Interviewer: The target is a DUF4253 domain-containing protein from Enterococcus faecalis.

Target sequence: MLLKQQQPLALAFALSRDTTNLTKKIERLRKEEHLPKKPFFYSSLNQIRREIFMGLDMWLYEKERNSEEVAEIGYWRKANQIRAFFASYAPELIGENIEMLAVNEEMLLELKRRINCCLTERNENISSELLPTSQVFFFGSSEYDEWYYQDLEDTLPIIEKALTAINNNNLVFYGEWW

Starting binder: QEPFSPEAQALLDFAKEYGDELTNAQFREVYMAVRATGEERAAEQARKYHMEALLRRERRRRESGQ

Structure prediction before any mutation:
């Protein structure tokens, strides 16, 4: 069955009567994403670019309870030990992206506690117990190396922003794409 | 402060105007195209539009089902 490249175009056709501007934008997107339709080597280059940019993206948002706008307060790329922590609160989504997980103070304080312990000890046995890495290769490295601990250090200010948001009675959500 | 490239701007305009009509997978395709431009600010804006679309979808579900 077709439909395998119906992303914006299929949506544009569904909305065509009210979306003349949409149709023009989709045509422009297709033109700009059209790298030569099938130049063999250019298609390989696009595949390489997708592989470089594919993988685990993660974020934390806050919003005021009555607002439709959000503010991104944290972003990670392939910090798979941080992902594993949040995913443990959504076991029903094993094998799926977490679109929007509510984050509360208890979760943030526990993550902070584990991070502080890992940063103090810098011991692989302790780190693998508290914040284990993932073996999924596109989630990043499974090593407990300097990058592992750098991700932990980078997470502490994000936690503080999230705790402040909760203290201000705002909502906090975790999301990811992979 | 700099304006987005024409490619990034077109993708962001699409995500803003039609994000509610996209599945999560379709929105991811738009996001990956934004990331391919190399403009981190554009990528951050695309993530914001996505989360806002998810929140609107959740609100509509609550209001219609409750």
């Amino acid at each position: 069955m077709l439909l395998k490249q119906q992303q914006p175009l299929a949506l544009a056709f569904a909305l065509s009567r009210d979306t003349t501007n949409l149709t023009k934008k989709i045509e422009r997107l297709r033109k700009e994403e059209h790298l030569p339709k099938k130049p063999f080597f250019y298609s390989s280059l696009n595949q390489i670019r997708r592989e470089i940019f594919m993988g685990l993206d993660m974020w934390l948002y806050e919003k005021e309870r009555n607002s439709e706008e959000v503010a991104e307060i944290g972003y990670w790329r392939k910090a798979n030990q941080i992902r594993a922590f949040f995913a443990s609160y959504a076991p029903e989504l094993i094998g799926e992206n977490i679109e929007m997980l509510a984050v509360n103070e208890e979760m943030l304080l526990e993550l902070k506690r584990r991070i502080n312990c890992c940063l103090t000890e810098r011991n692989e046995n302790i780190s693998s117990e508290l914040l284990p890495t993932s073996q999924v290769f596109f989630f990043g490295s499974s090593e407990y190396d300097e990058w592992y601990y750098q991700d932990l250090e980078d997470t502490l200010p994000i936690i503080e922003k999230a705790l402040t948001a909760i203290n201000n009675n705002n909502l906090v959500f975790y999301g990811e794409w992979w | 402060q700099e304006p987005f490239s024409p490619e990034a701007q077109a993708l962001l305009d699409f995500a803003k105007e039609y994000g509610d009509e996209l599945t999560n997978a379709q929105f991811r395709e738009v996001y990956m195209a934004v990331r391919a431009t190399g403009e981190e600010r554009a990528a951050e804006q695309a993530r914001k539009y996505h989360m806002e679309a998810l929140l609107r979808r959740e609100r509509r579900r609550r209001e219609s089902g409750q």

All structures and binding changes here are computed predictions, not measurements.

The first trial is L22I+R28A. What do those binder residues touch?

Designer: Loop residue L22 has no steady contact. R28, on helix 2, hydrogen-bonds to the target's G55 backbone and rests against W177 and W178. The pair brings a predicted loss, with no reliable placement for the binder. Losing arginine's contacts is the likelier cause, though the edits aren't separated. The starting binder remains the working design.

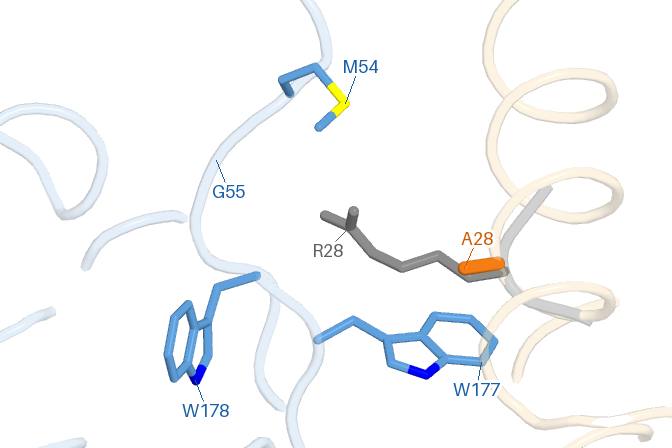
R28A overlaid on the earlier pose near target G55, W177 and W178, with the old side chain gray, the new orange and target residues blue. Here and below, any dashes link polar atoms that lie close in one sampled model; a bond that most other predictions lack is treated as absent in the text.

Interviewer: What about M51V+E58K, on helix 3?

Designer: M51 lies against the target's Y61, V70 and M100, and E58 also meets M100. Predicted affinity rises, and both edits enter the working design. The binder shifts, with V51 meeting W59, Y61 and V70 while K58 only grazes M100. Compact valine may suit that hydrophobic patch, but either edit could be responsible.

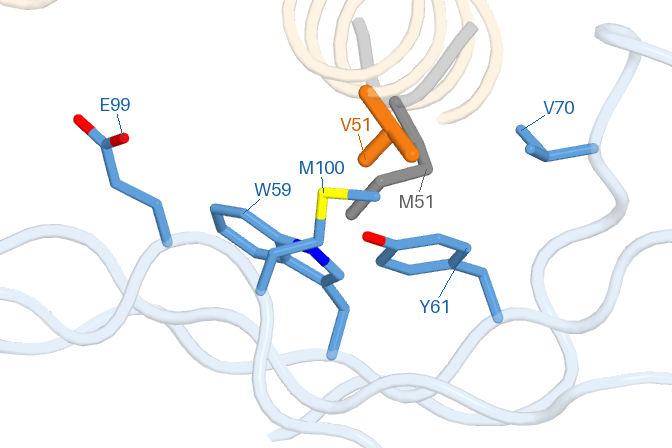
M51V with target W59, Y61, V70 and M100.

Interviewer: And H50Y?

Designer: H50, on helix 3, contacts the target's W59 and W177. The predicted gain is large, so we keep it. Tyrosine retains both contacts and hydrogen-bonds to W177. As the pose adjusts, binder F27 reaches W177 and binder Y31 hydrogen-bonds to target D57. The larger ring probably fits the tryptophans better and helps seat helix 2.

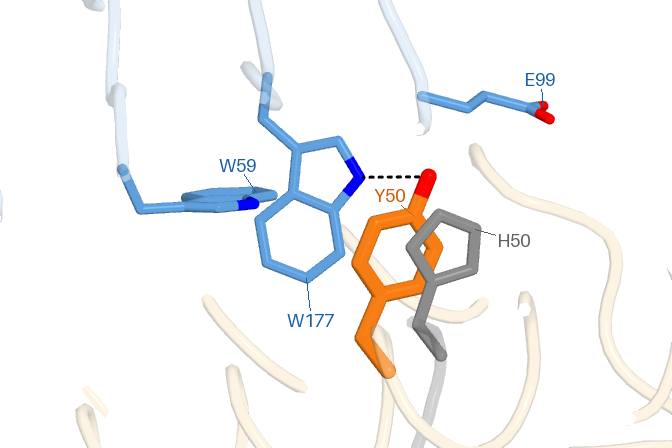
H50Y with target W59 and W177.

Interviewer: What happens with L11D+E17D, on helix 1?

Designer: L11 has no stable contact, and E17 just brushes the target's R28. Predicted affinity is essentially unchanged, and neither is adopted. Neither aspartate engages the target, suggesting these positions contribute little.

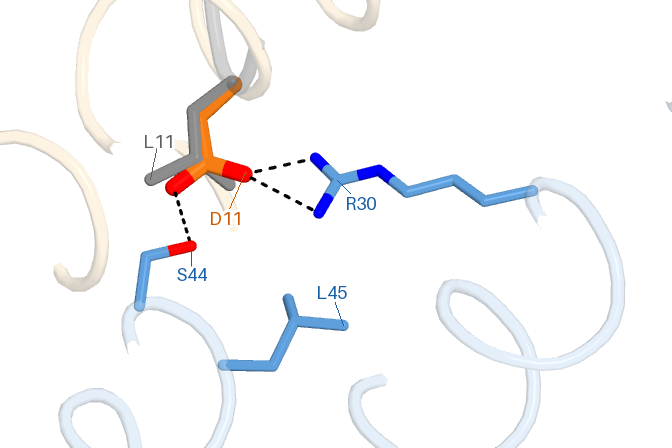
L11D near target R30, S44 and L45, with the old binder overlaid on the new pose.

Interviewer: How does E44Q fare?

Designer: E44, on helix 3, sits near the target's E72, another negative charge. The calculation is indifferent, so E44 stays. Glutamine removes the like-charge pairing and hydrogen-bonds to E72, so the contacts don't explain the lack of benefit.

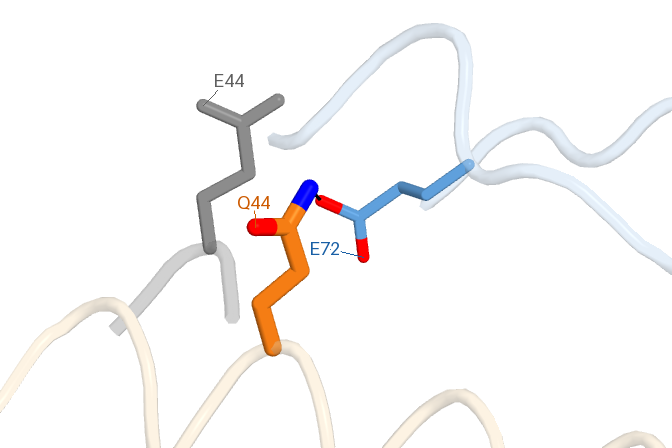
E44Q with target E72.

Interviewer: Take A36F+R57S.

Designer: A36, on helix 2, has no consistent partner, while R57, on helix 3, currently forms a salt bridge with target E99. The calculation disfavors the pair, and we drop it. F36 reaches the target's F53, and its backbone hydrogen-bonds to K25. But S57 loses contact, and binder Y31's hydrogen bond to D57 disappears. Those polar losses may outweigh the added packing.

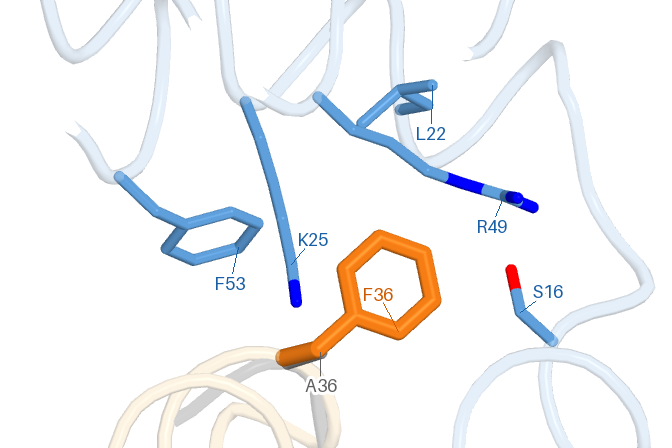
A36F near target K25 and F53, with the old binder overlaid on the new pose.

Interviewer: What does Q26E do?

Designer: Binder Q26, on helix 2, only skims target R17. There is no appreciable predicted gain or loss, so Q26 remains. Glutamate forms no lasting contact, perhaps being too peripheral to pair with that arginine.

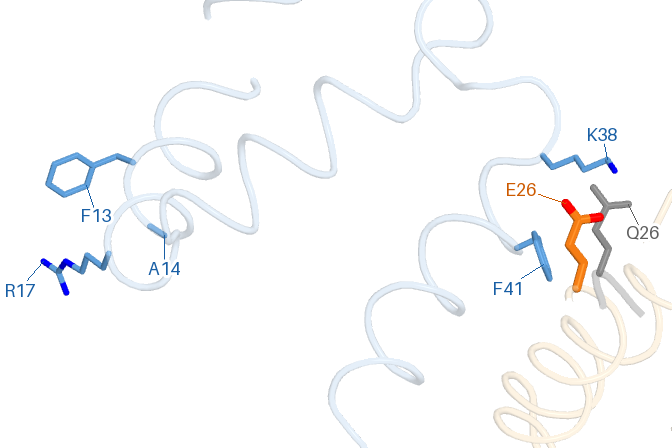
Q26E with target F13, A14 and R17.

Interviewer: And R35L, on the same helix?

Designer: R35 leans against the target's R77 despite their matching charges. The edit is predicted to impair binding and is set aside. Leucine meets target F53 instead and the pose moves, taking binder R28 off W178 and binder Y31 off D57. Arginine may help hold helix 2 against this polar patch.

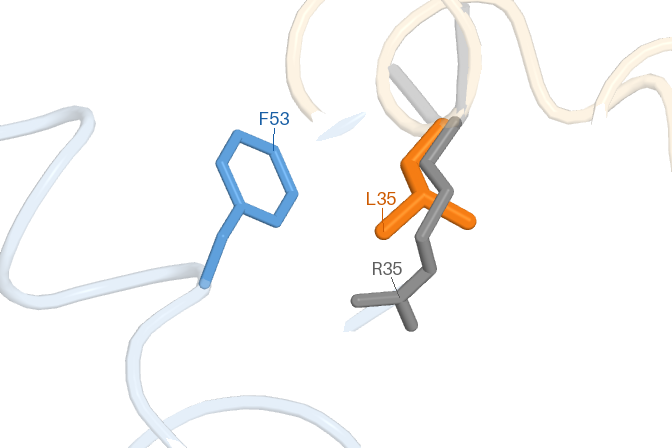
R35L near target F53, with the old binder overlaid on the new pose.

Interviewer: Where does L22M+E52K lead?

Designer: Binder L22 now grazes the target's own L22, and E52, on helix 3, lies near the like-charged target E69. This pair is favored by the calculation and joins the working design. M22 makes no steady contact, while K52 forms a salt bridge with E69 and binder V51 reaches F173. Turning repulsion into attraction is the plausible reason, although E52K isn't tried alone.

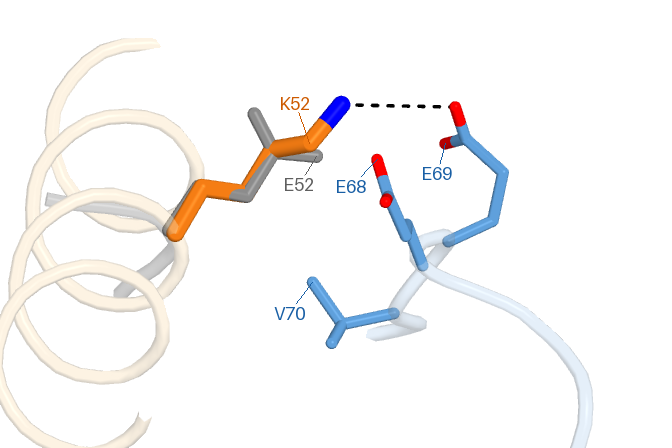
E52K with target E68, E69 and V70.

Interviewer: What about R28V?

Designer: Binder R28 still hydrogen-bonds to the target's G55 backbone and lies against W177 and W178. Predicted affinity falls sharply, so arginine stays. No dependable pose emerges with valine. This single edit isolates the position, and suggests that a short nonpolar side chain can't replace arginine's reach and hydrogen bonding.

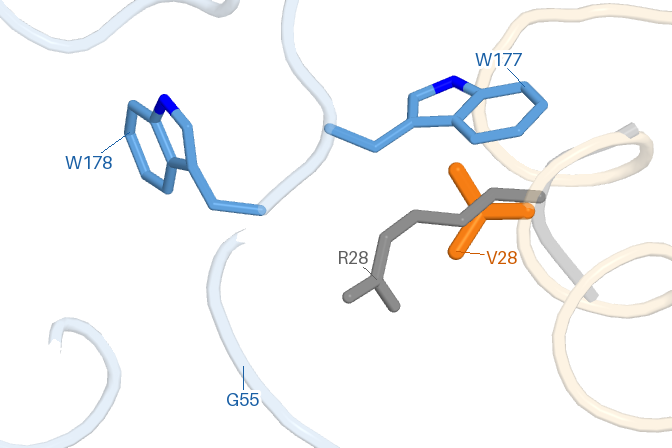
R28V overlaid on the earlier pose near target G55, W177 and W178.

Interviewer: Consider R47W+V51L, on helix 3.

Designer: R47 contacts the target's W59 and Y75 and forms a salt bridge with E72. V51 nestles among W59, Y61, V70 and F173. The result is a large predicted loss, and both edits are discarded. The binder has no convincing placement. Tryptophan can't make that salt bridge, and the added bulk may crowd the site, but the blame can't be divided.

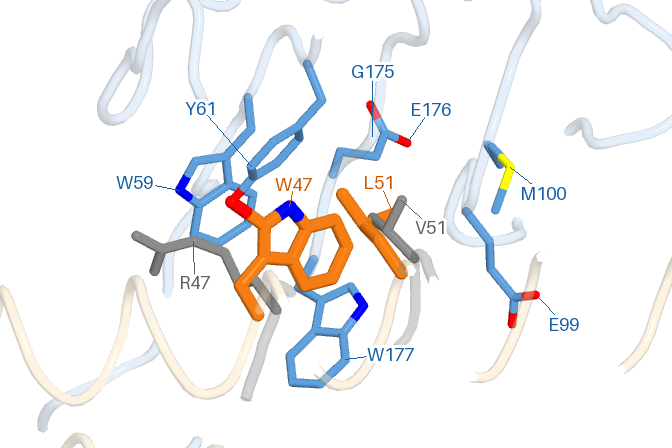
R47W+V51L with target W59, Y61, M100 and W177.

Interviewer: How about A10S?

Designer: Binder A10, on helix 1, makes no regular contact. Predicted affinity holds about level, and alanine stays. Serine finds no partner either, so the position probably matters little, even though binder F14 slips off target L22.

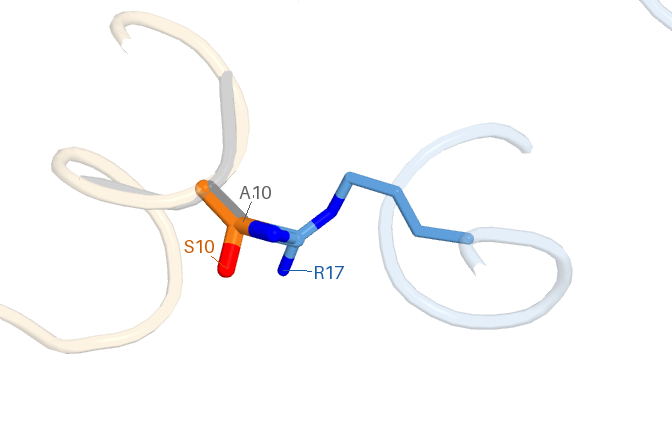
A10S near target R17, with the old binder overlaid on the new pose.

Interviewer: And R28Q+Y31D, on helix 2?

Designer: R28 holds the target's G55, W177 and W178, while Y31 hydrogen-bonds to D57 and touches W177. The calculation strongly disfavors this, and neither is kept. Q28 retains only W177. D31 still touches W177 but puts a negative charge beside D57, and binder V51 loses W59 and F173. Lost hydrogen bonds and new repulsion could both contribute.

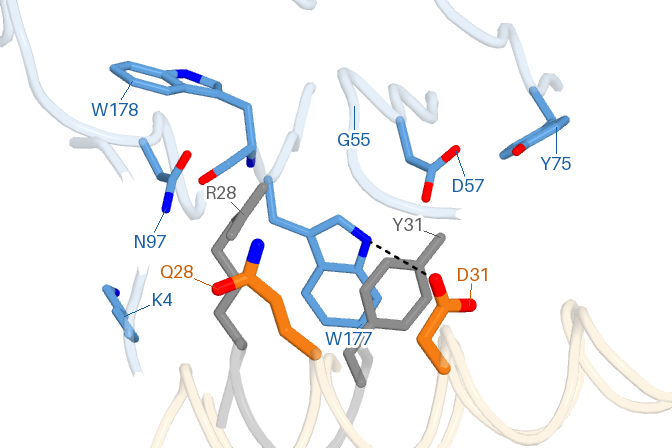
R28Q+Y31D with target G55, D57, W177 and W178.

Interviewer: What comes of E7G?

Designer: E7, on helix 1, has no persistent target partner. The calculation scarcely distinguishes the two, and the working design stands. Glycine only brushes target Q7, so this position seems marginal to the interface.

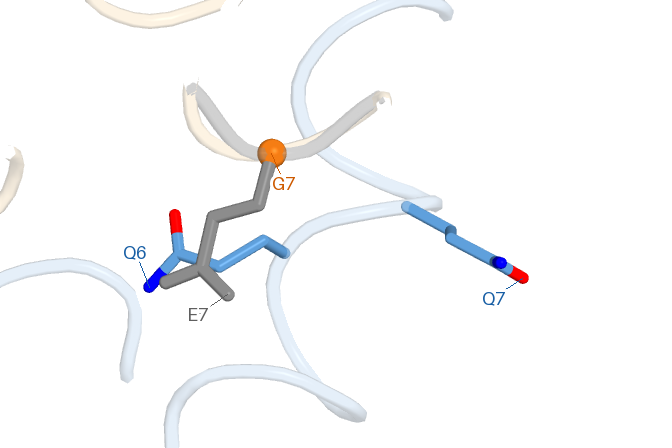
E7G near target Q6 and Q7, with the old binder overlaid on the new pose.

Interviewer: And Y18H, further along that helix?

Designer: Y18 rests on the target's K25. Predicted binding is about the same, and we retain tyrosine. Histidine preserves the contact, so either ring apparently serves.

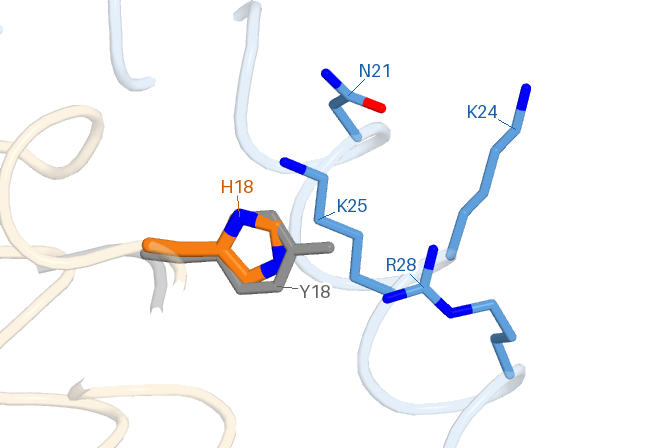
Y18H with target N21, K24, K25 and R28.

Interviewer: How does F14Y+Y50M turn out?

Designer: F14, on helix 1, sits against the target's L22 and K25, and Y50 against W59 and W177. The pair is predicted to impair binding severely and is left out. Y14 loses its contacts. M50 still meets both tryptophans, but binder Y31 loses W177, and V51 loses W59 and F173. Flexible methionine may brace this cluster less well than a ring, though F14Y could matter too.

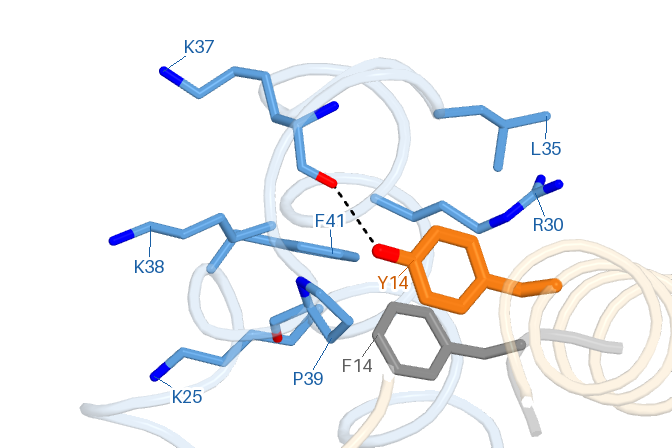
F14Y with target K25, R30, L35 and F41.

Interviewer: What about N24H+R59N?

Designer: N24, on helix 2, hydrogen-bonds to target E99, and R59, on helix 3, lightly touches E68. Predicted affinity falls, so both are rejected. H24 switches to hydrogen bonds with the target's N97 and W177, while N59 loses contact. The new partners may not compensate for E99, but the contacts don't settle the cause.

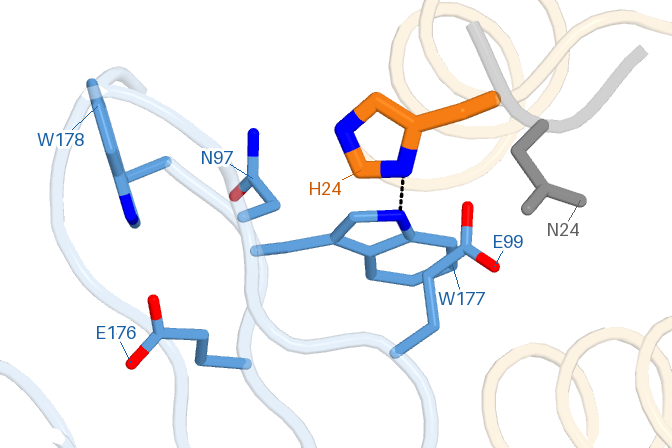
N24H with target N97, E99 and W177.

Interviewer: Which design is best overall?

Designer: The one carrying L22M+H50Y+M51V+E52K+E58K. It shows a large predicted gain over the start, and its interface is modelled with confidence.

Its sequence is: QEPFSPEAQALLDFAKEYGDEMTNAQFREVYMAVRATGEERAAEQARKYYVKALLRRKRRRRESGQ

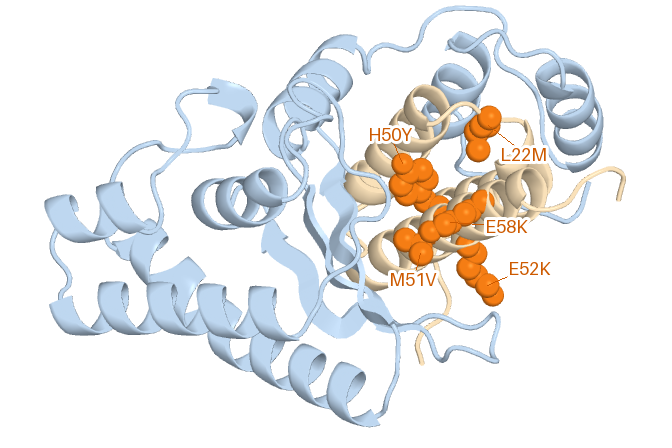
The final complex, with the target pale blue, the binder pale orange and side chains that differ from the start as orange spheres.

Interviewer: So what does this target want from a binder?

Designer: The predictions favor helices 2 and 3 gathered around the target's W59 and W177. The best-isolated preferences are tyrosine at binder position 50, against both tryptophans, and arginine at 28, reaching G55, W177 and W178. Arginine is also preferred to leucine at 35, where it pairs with target D57 in the best design.

Paired edits give more tentative support to compact valine at 51 in the hydrophobic patch, tyrosine at 31 and asparagine at 24 as hydrogen-bond partners, and positive side chains at 47 and 52 facing the target's E72 and E69. Helix 1 tolerates several changes, although F14 may be worth preserving.

The calculation argues against shortening R28 and, less certainly, against adding bulk at 47 and 51 together or placing an acid beside target D57. It also cautions against assuming that removing a like-charge pair helps, since that brings no predicted gain at binder positions 35 or 44.